User: The target is a lipocalin-like domain-containing protein from Mucilaginibacter.

Target sequence: MKKFPLYTILTVIIFFISCKKDSNSVNKASIIGKWYWVEQTYTSYTNNVLTSTQDYTTTLDPTSYFEFDANGVFIEKPQDSMNVLDSGQYHIAGDSLYLKRNIDTRTTSYDIKKLTSTSLVIYSFSNEPPYSGSLEYTMKR

Starting binder: DELEEQKELLEEVFEERYGKPEDAGHDPFYREVLRFIERAVKSGKLPSEDEIRSLIVVLAGPAD

This is the structural model for those sequences.
């Protein structure tokens, strides 16, 4: 009769990322089309204390837009651009919109806060102490 | 004139965060921030240094 030594505590914590997103995800088919900018707000913080809230809605160029197609391509007419357009690739994963402009090596991400047949609201927050900020765009079609 | 002051401030902040690019005028990130500042100045809303620094943080996106 053999008795194993009782005492060996080996704790292996394996954190499995459960892909159980049964909650709502944004319908990519509903983002397709041209979306005009109607509101823009910018908020800044220093040491996590609000330093400024700016509403640029009254100074927006109303001809500015994002346009998304069914092939994962977007076109952007930036604020105050003549006929200069930016283009790039986009995709949606969950509630996030990812944009990579052809002229840029970085991917920009936004939280999709609202996406209906007529309204698109996207939001970005970044924190690199002591500075942080948020940018919110409201778009309509 | 006000735009020149904001450009100088932007260059200082950009250098601190990214180092000196060989040609900042060709950096698409620098031009995007400059366009934002130009619009703000044109609207009479002169950005503070803290606002420019926060804007760069927001536009550069999350670090990884």
């Amino acid at each position: 009769m053999k008795k194993f030594p009782l005492y060996t505590i080996l704790t292996v914590i394996i954190f499995f990322i459960s892909c159980k997103k049964d909650s709502n995800s944004v319908n990519k088919a509903s983002i397709i089309g041209k979306w005009y900018w109607v509101e823009q707000t910018y908020t800044s913080y220093t040491n996590n204390v609000l330093t400024s809230t700016q509403d640029y809605t009254t100074t927006l160029d109303p001809t500015s837009y994002f346009e998304f197609d069914a092939n994962g391509v977007f076109i952007e007419k930036p604020q105050d651009s003549m006929n200069v357009l930016d283009s790039g690739q986009y995709h949606i994963a969950g509630d996030s919109l990812y944009l990579k402009r052809n002229i840029d090596t970085r991917t920009t991400s936004y939280d999709i806060k609202k996406l209906t047949s007529t309204s698109l609201v996207i939001y970005s927050f970044s924190n690199e102490p002591p500075y942080s900020g948020s940018l919110e765009y409201t778009m309509k079609r | 004139d006000e735009l020149e002051e904001q450009k100088e401030l932007l260059e200082e902040v950009f250098e601190e965060r990214y180092g000196k690019p060989e040609d900042a005028g060709h950096d698409p990130f620098y031009r995007e921030v400059l366009r934002f500042i130009e619009r703000a100045v044109k609207s009479g809303k002169l950005p503070s240094e803290d606002e420019i620094r926060s804007l760069i943080v927001v536009l550069a996106g999350p670090a990884d």

Expert: All structures and binding outcomes here are computed predictions, not measurements.

User: How does changing the binder's arginine 39 to alanine affect recognition of the target?

Expert: Predicted recognition is essentially the same, so the parent stays. In helix 2, Arg39 hydrogen-bonds to the target's Gln40, whereas alanine rests against Tyr56 and Thr59. The binder's Arg35 takes over the bond to Gln40, which may compensate.

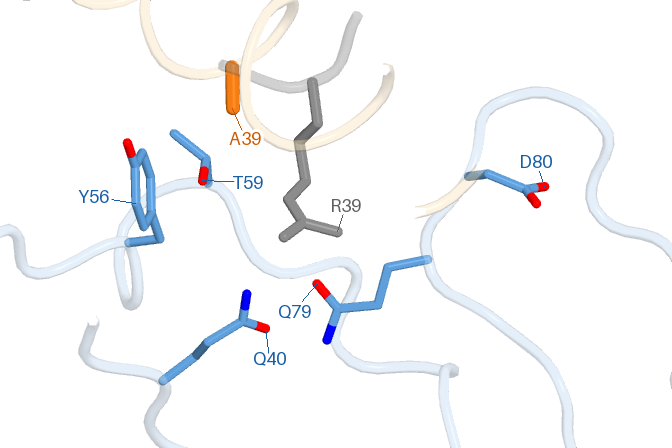
Arginine 39 to alanine near the target's Gln40, Tyr56 and Thr59, with the old side chain gray, the new one orange and target residues blue. Throughout, dashed lines are the polar contacts of just the one model drawn; a bond that most other predictions lack is treated as absent in the text.

User: Does glutamate 32 to aspartate make a poorer binder than the parent?

Expert: No, it is predicted to bind better, and becomes the parent. Glu32, in helix 2, has no steady partner, but aspartate forms a salt bridge with the target's Arg101. The shorter side chain seems to place the same charge more usefully. The binder's Phe36 also gains contact with the target's Leu135.

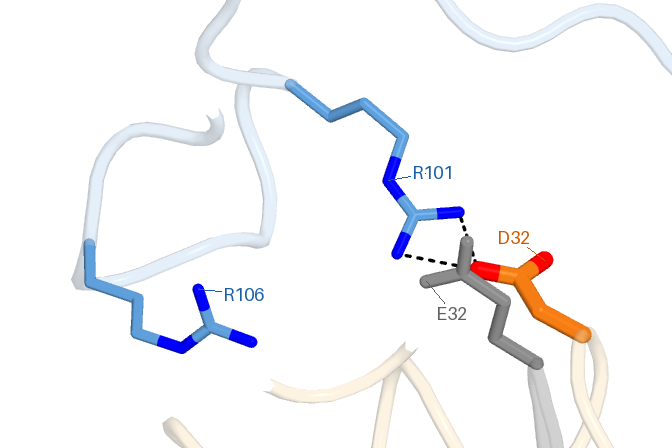
Glutamate 32 to aspartate, with the target's Arg101 and Arg106.

User: Claim: phenylalanine 36 to valine improves on the parent. Agree or disagree?

Expert: Disagree; predicted binding is about equal, and the parent stays. The helix 2 ring lies against the target's Gln40, Tyr42, Tyr56 and Leu135, while valine reaches only Tyr56. A smaller hydrophobic group apparently suffices.

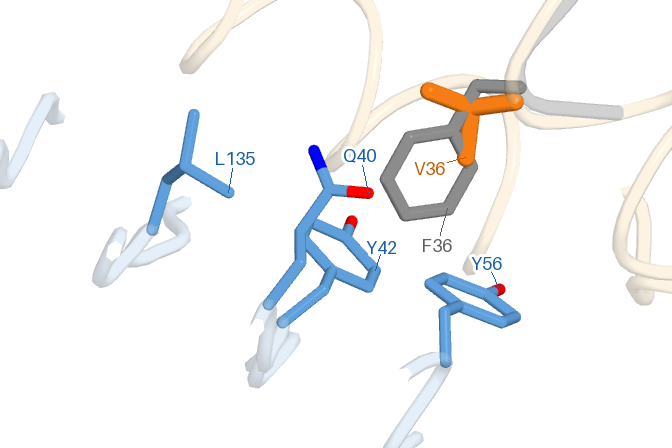
Phenylalanine 36 to valine, with the target's Gln40, Tyr42, Tyr56 and Leu135.

User: Gain, loss or no difference from glycine 25 to serine together with serine 54 to aspartate?

Expert: A large predicted loss, and the binder can no longer be placed reliably. Gly25 is in a loop without steady target contact. Ser54, in helix 3, sits against the target's Ser44 and hydrogen-bonds to the backbone of Tyr45 and Ser132. A charge may suit that close fit badly, but the two changes cannot be separated. Neither is kept.

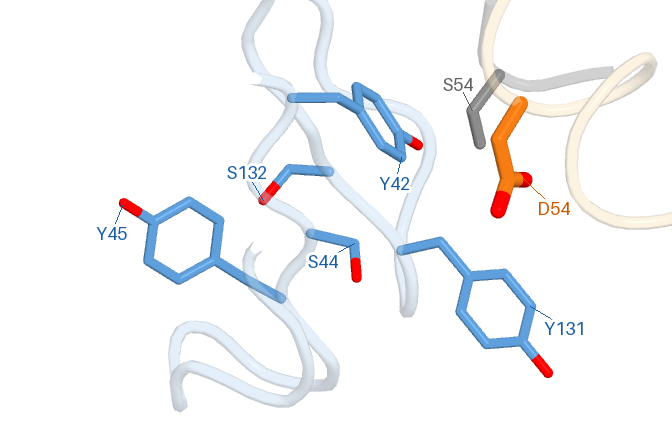
Serine 54 to aspartate, with the target's Ser44, Tyr45 and Ser132.

User: How does glycine 61 to tryptophan rank against the parent?

Expert: Below it in predicted binding, so it is dropped. This loop glycine grazes the target's Arg106, and tryptophan only brushes Thr107, Thr108, Ser109 and Ser126. The binder's Ala63 loses a backbone hydrogen bond to the target's Glu128, so the ring may disturb the tail without finding a pocket.

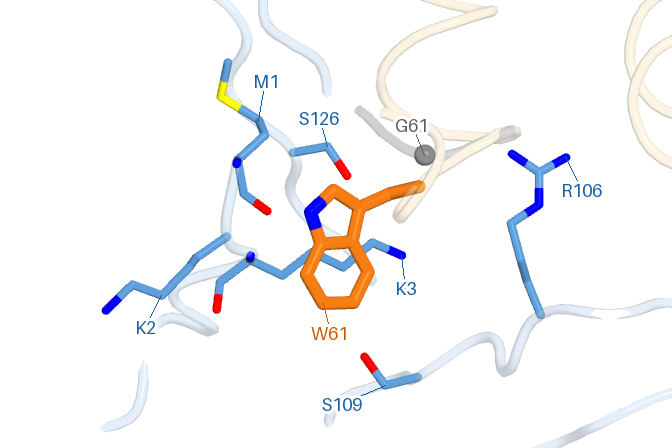
Glycine 61 to tryptophan, with the target's Arg106, Ser109 and Ser126.

User: What does leucine 55 to proline do to recognition?

Expert: Predicted recognition suffers badly, leaving no dependable binding arrangement, and the parent stays. Leu55 meets the target's Tyr42 through both its side chain and a backbone hydrogen bond. Proline lacks an amide hydrogen and probably distorts helix 3.

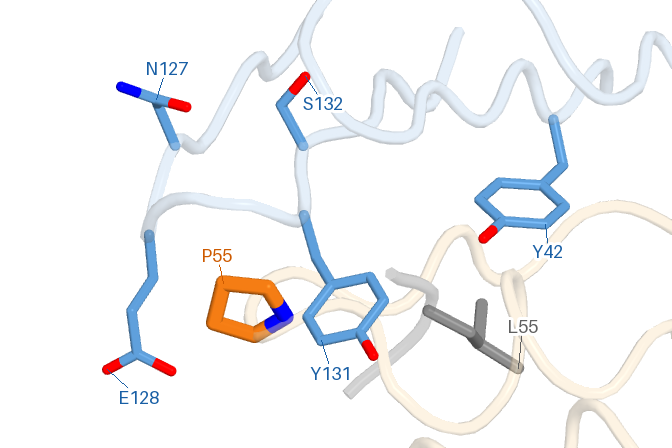
Leucine 55 to proline, laid onto the parent's pose, with the target's Tyr42, Tyr131 and Ser132.

User: Is the valine 57 to alanine design a poorer binder than the parent?

Expert: Yes, it is predicted to be poorer, and is set aside. From helix 3, valine covers the target's Ser126, Asn127 and Glu128. Alanine touches Glu128 and makes a backbone hydrogen bond to Ser126, but its lone methyl probably covers too little of that strand.

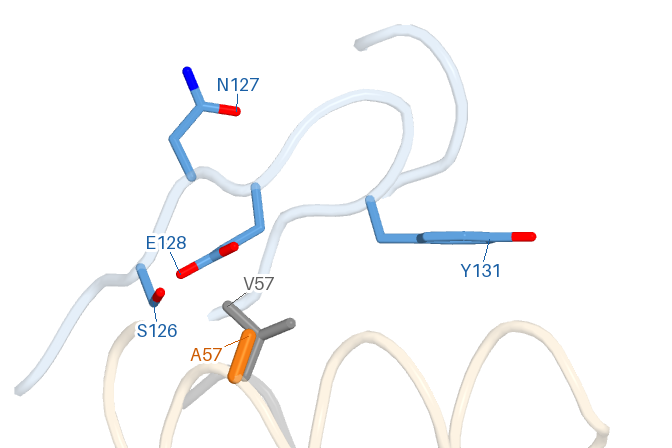
Valine 57 to alanine, with the target's Ser126, Asn127 and Glu128.

User: Claim: serine 43 to leucine beats the parent. Agree?

Expert: Disagree; the two are predicted to be about equal, so serine stays. This helix 2 serine just reaches the target's Tyr56 and Thr59. Leucine lies more fully against both, yet the added contact brings no evident benefit.

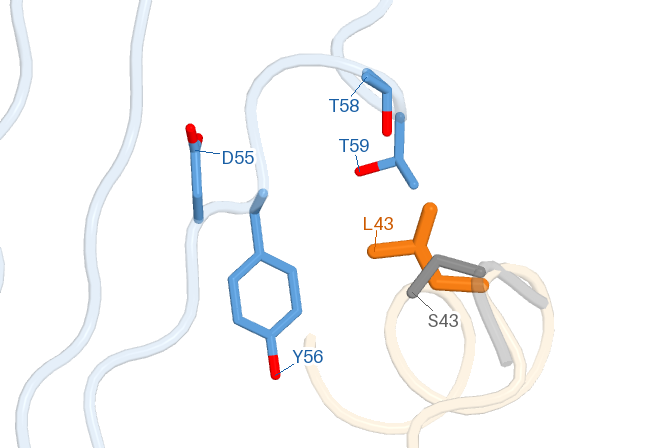
Serine 43 to leucine, with the target's Tyr56 and Thr59.

User: Gain, loss or no difference from serine 54 to isoleucine?

Expert: A predicted loss, so serine stays. Isoleucine contacts the target's Tyr42, Tyr131, Ser132 and Gly133, but gives up serine's hydrogen bonds to the target backbone. The binder's Glu51, Arg53 and Val57 also lose contacts, suggesting that helix 3 sits best with a small hydroxyl here.

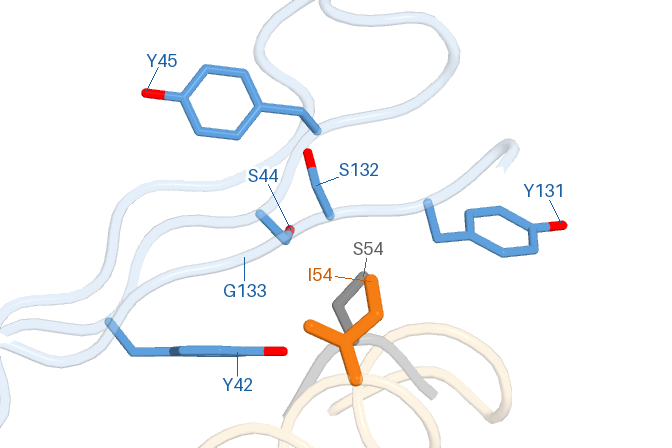
Serine 54 to isoleucine, with the target's Tyr42, Tyr45, Tyr131 and Ser132.

User: Where does aspartate 50 to threonine rank?

Expert: Level with the parent in the predictions, and it is not kept. Both residues lean from helix 3 onto the target's Tyr131, but only aspartate hydrogen-bonds to Thr46. That bond and the charge appear dispensable.

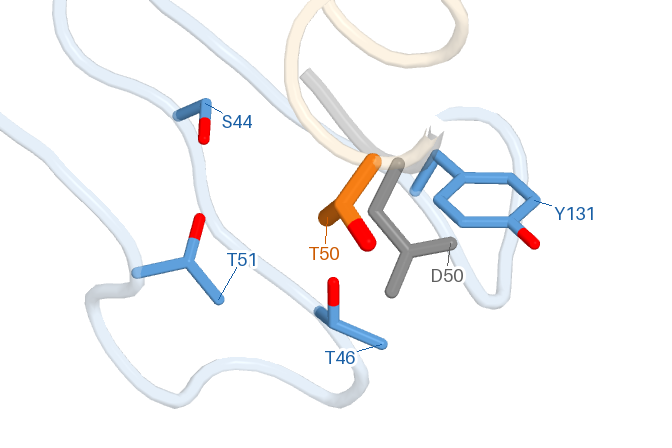
Aspartate 50 to threonine, with the target's Thr46 and Tyr131.

User: How does proline 47 to leucine affect recognition?

Expert: Predicted recognition improves, making this the parent. The loop proline has no steady target contact, and leucine only skims the target's Tyr42, Gln54 and Tyr56. Meanwhile, the binder's Lys42 gains a salt bridge with the target's Asp80, and Arg35 and Arg39 meet Pro78 and Tyr56, respectively. The benefit may be indirect, with a freer loop letting helix 2 settle.

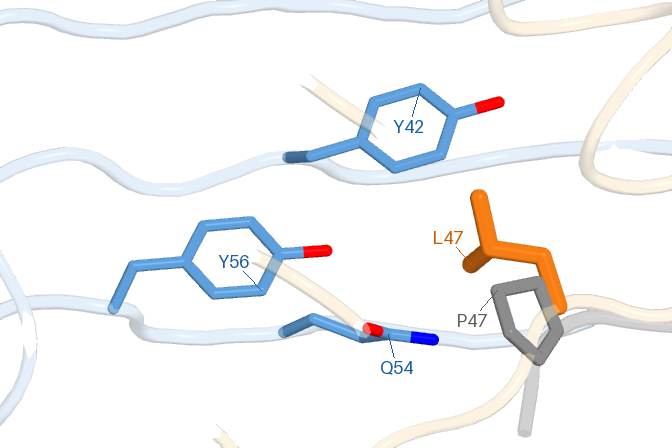
Proline 47 to leucine, with the target's Tyr42, Gln54 and Tyr56.

User: Does glutamate 51 to tyrosine make a poorer binder?

Expert: Yes, the prediction is poorer, so glutamate stays. Glu51, in helix 3, hydrogen-bonds to the target's Ser52 and, through its backbone, to Tyr42. Tyrosine keeps the backbone bond, lies against Tyr42, Ser52 and Gln54, and bonds to Tyr56. However, the binder's Lys42, Ser43 and Lys45 lose polar contacts, so the ring may displace that neighboring stretch.

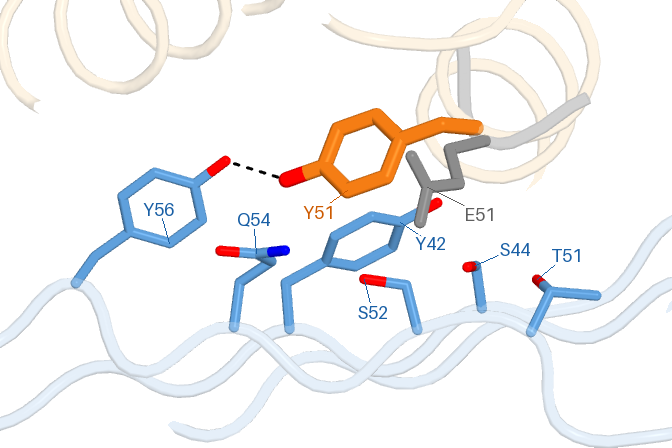
Glutamate 51 to tyrosine, with the target's Tyr42, Ser52, Gln54 and Tyr56.

User: Claim: phenylalanine 36 to glutamate binds better than the parent. Agree?

Expert: Disagree; it is predicted to bind worse, and is dropped. Glutamate hardly reaches the target's Gln40 and Tyr56, and leaves Tyr42 and Leu135 altogether. Since valine is tolerated, the likely trouble is a charge in a hydrophobic patch, more than the missing ring.

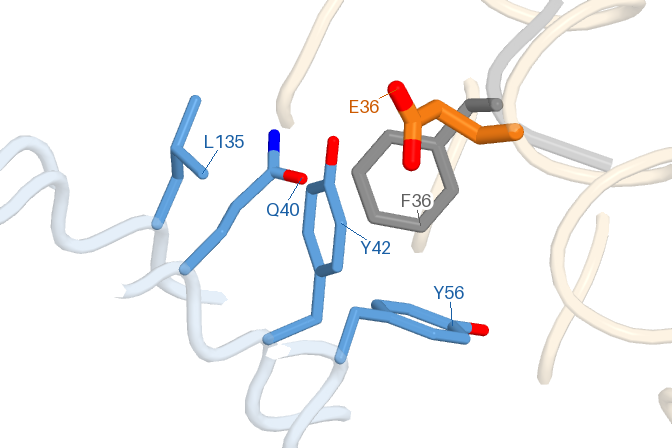
Phenylalanine 36 to glutamate, with the target's Gln40, Tyr42, Tyr56 and Leu135.

User: Gain, loss or no difference from lysine 42 to glutamine with glutamate 51 to serine?

Expert: No predicted difference to speak of, so the parent stays. In helix 2, glutamine gives up the salt bridge to the target's Asp80 and only brushes Thr59. Ser51 keeps the backbone bond to the target's Tyr42 and bonds to Ser44 instead of Ser52. Neither original charge looks essential, though the changes could offset each other.

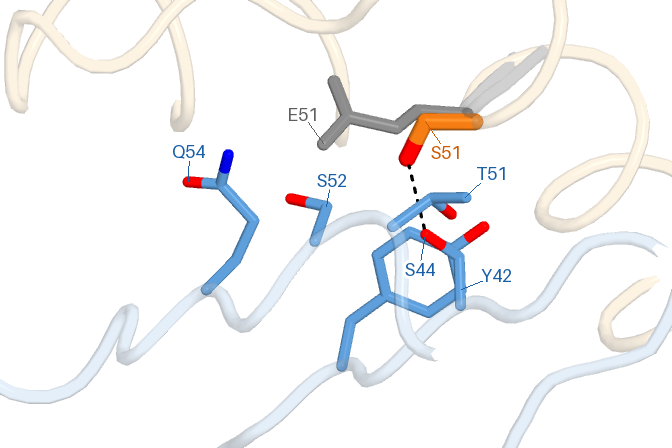
Glutamate 51 to serine, with the target's Tyr42, Ser44 and Ser52.

User: How does glutamate 51 to histidine rank?

Expert: Far below the parent in predicted binding, so it is dropped. Histidine keeps the backbone bond to the target's Tyr42 and touches Ser52, but no longer hydrogen-bonds to it. The binder's Phe36, Ser43 and Lys45 lose contacts too. Rings seem ill suited here, although the contacts do not explain why histidine costs more than tyrosine.

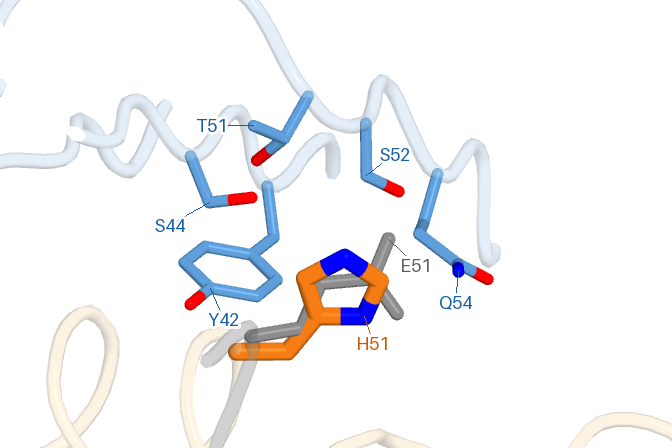
Glutamate 51 to histidine, with the target's Tyr42, Ser44 and Ser52.

User: What do phenylalanine 29 to arginine and alanine 40 to serine together do to recognition?

Expert: Predicted recognition improves, and both helix 2 changes are kept. Phe29 rests against the target's Arg106, which arginine only grazes. Ser40 retains alanine's contact with the target's Tyr56 and adds a hydrogen bond to it, while the binder's Lys42 loses its salt bridge. The new bond is a plausible cause, but neither change is tested alone.

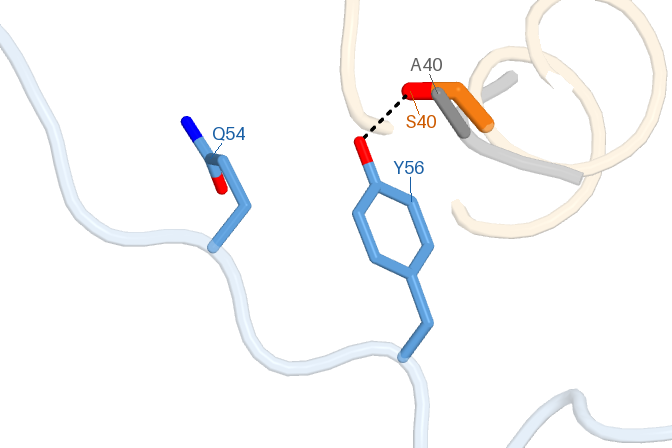
Alanine 40 to serine, with the target's Gln54 and Tyr56.

User: Which design is best overall?

Expert: That last one, which carries Arg29, Asp32, Ser40 and Leu47. It is predicted to bind far better than the starting binder, with a confidently modelled interface.

Final binder: DELEEQKELLEEVFEERYGKPEDAGHDPRYRDVLRFIERSVKSGKLLSEDEIRSLIVVLAGPAD

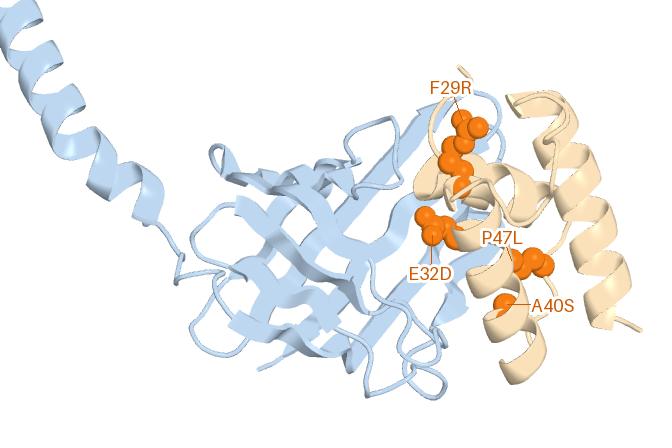
The final complex, with the target pale blue, the binder pale orange and side chains that differ from the start as orange spheres.

User: What does this target want from a binder?

Expert: The predictions favor an intact helix 3 against the target's strands. That means a small hydroxyl at binder position 54 to bond with the backbone of Tyr45 and Ser132, Leu55 against Tyr42, and Val57 over Ser126 and Glu128. Position 51 suits a polar side chain without a ring. Val58 also contacts the strands around Phe125 and Leu135, but is never varied.

In helix 2, they favor aspartate at 32 facing the target's Arg101, and a hydrophobic residue at 36 beside Tyr56. Ser40 and Arg29 are favored as a pair, and leucine is preferred to proline at loop position 47. Positions 39, 43 and 50 tolerate the changes tried.

They disfavor proline at 55, a negative charge at 36, rings at 51, bulk at 54 or 61, and trimming Val57 to alanine. Extra contact from a larger side chain does not by itself improve predicted binding, especially when neighboring hydrogen bonds are lost.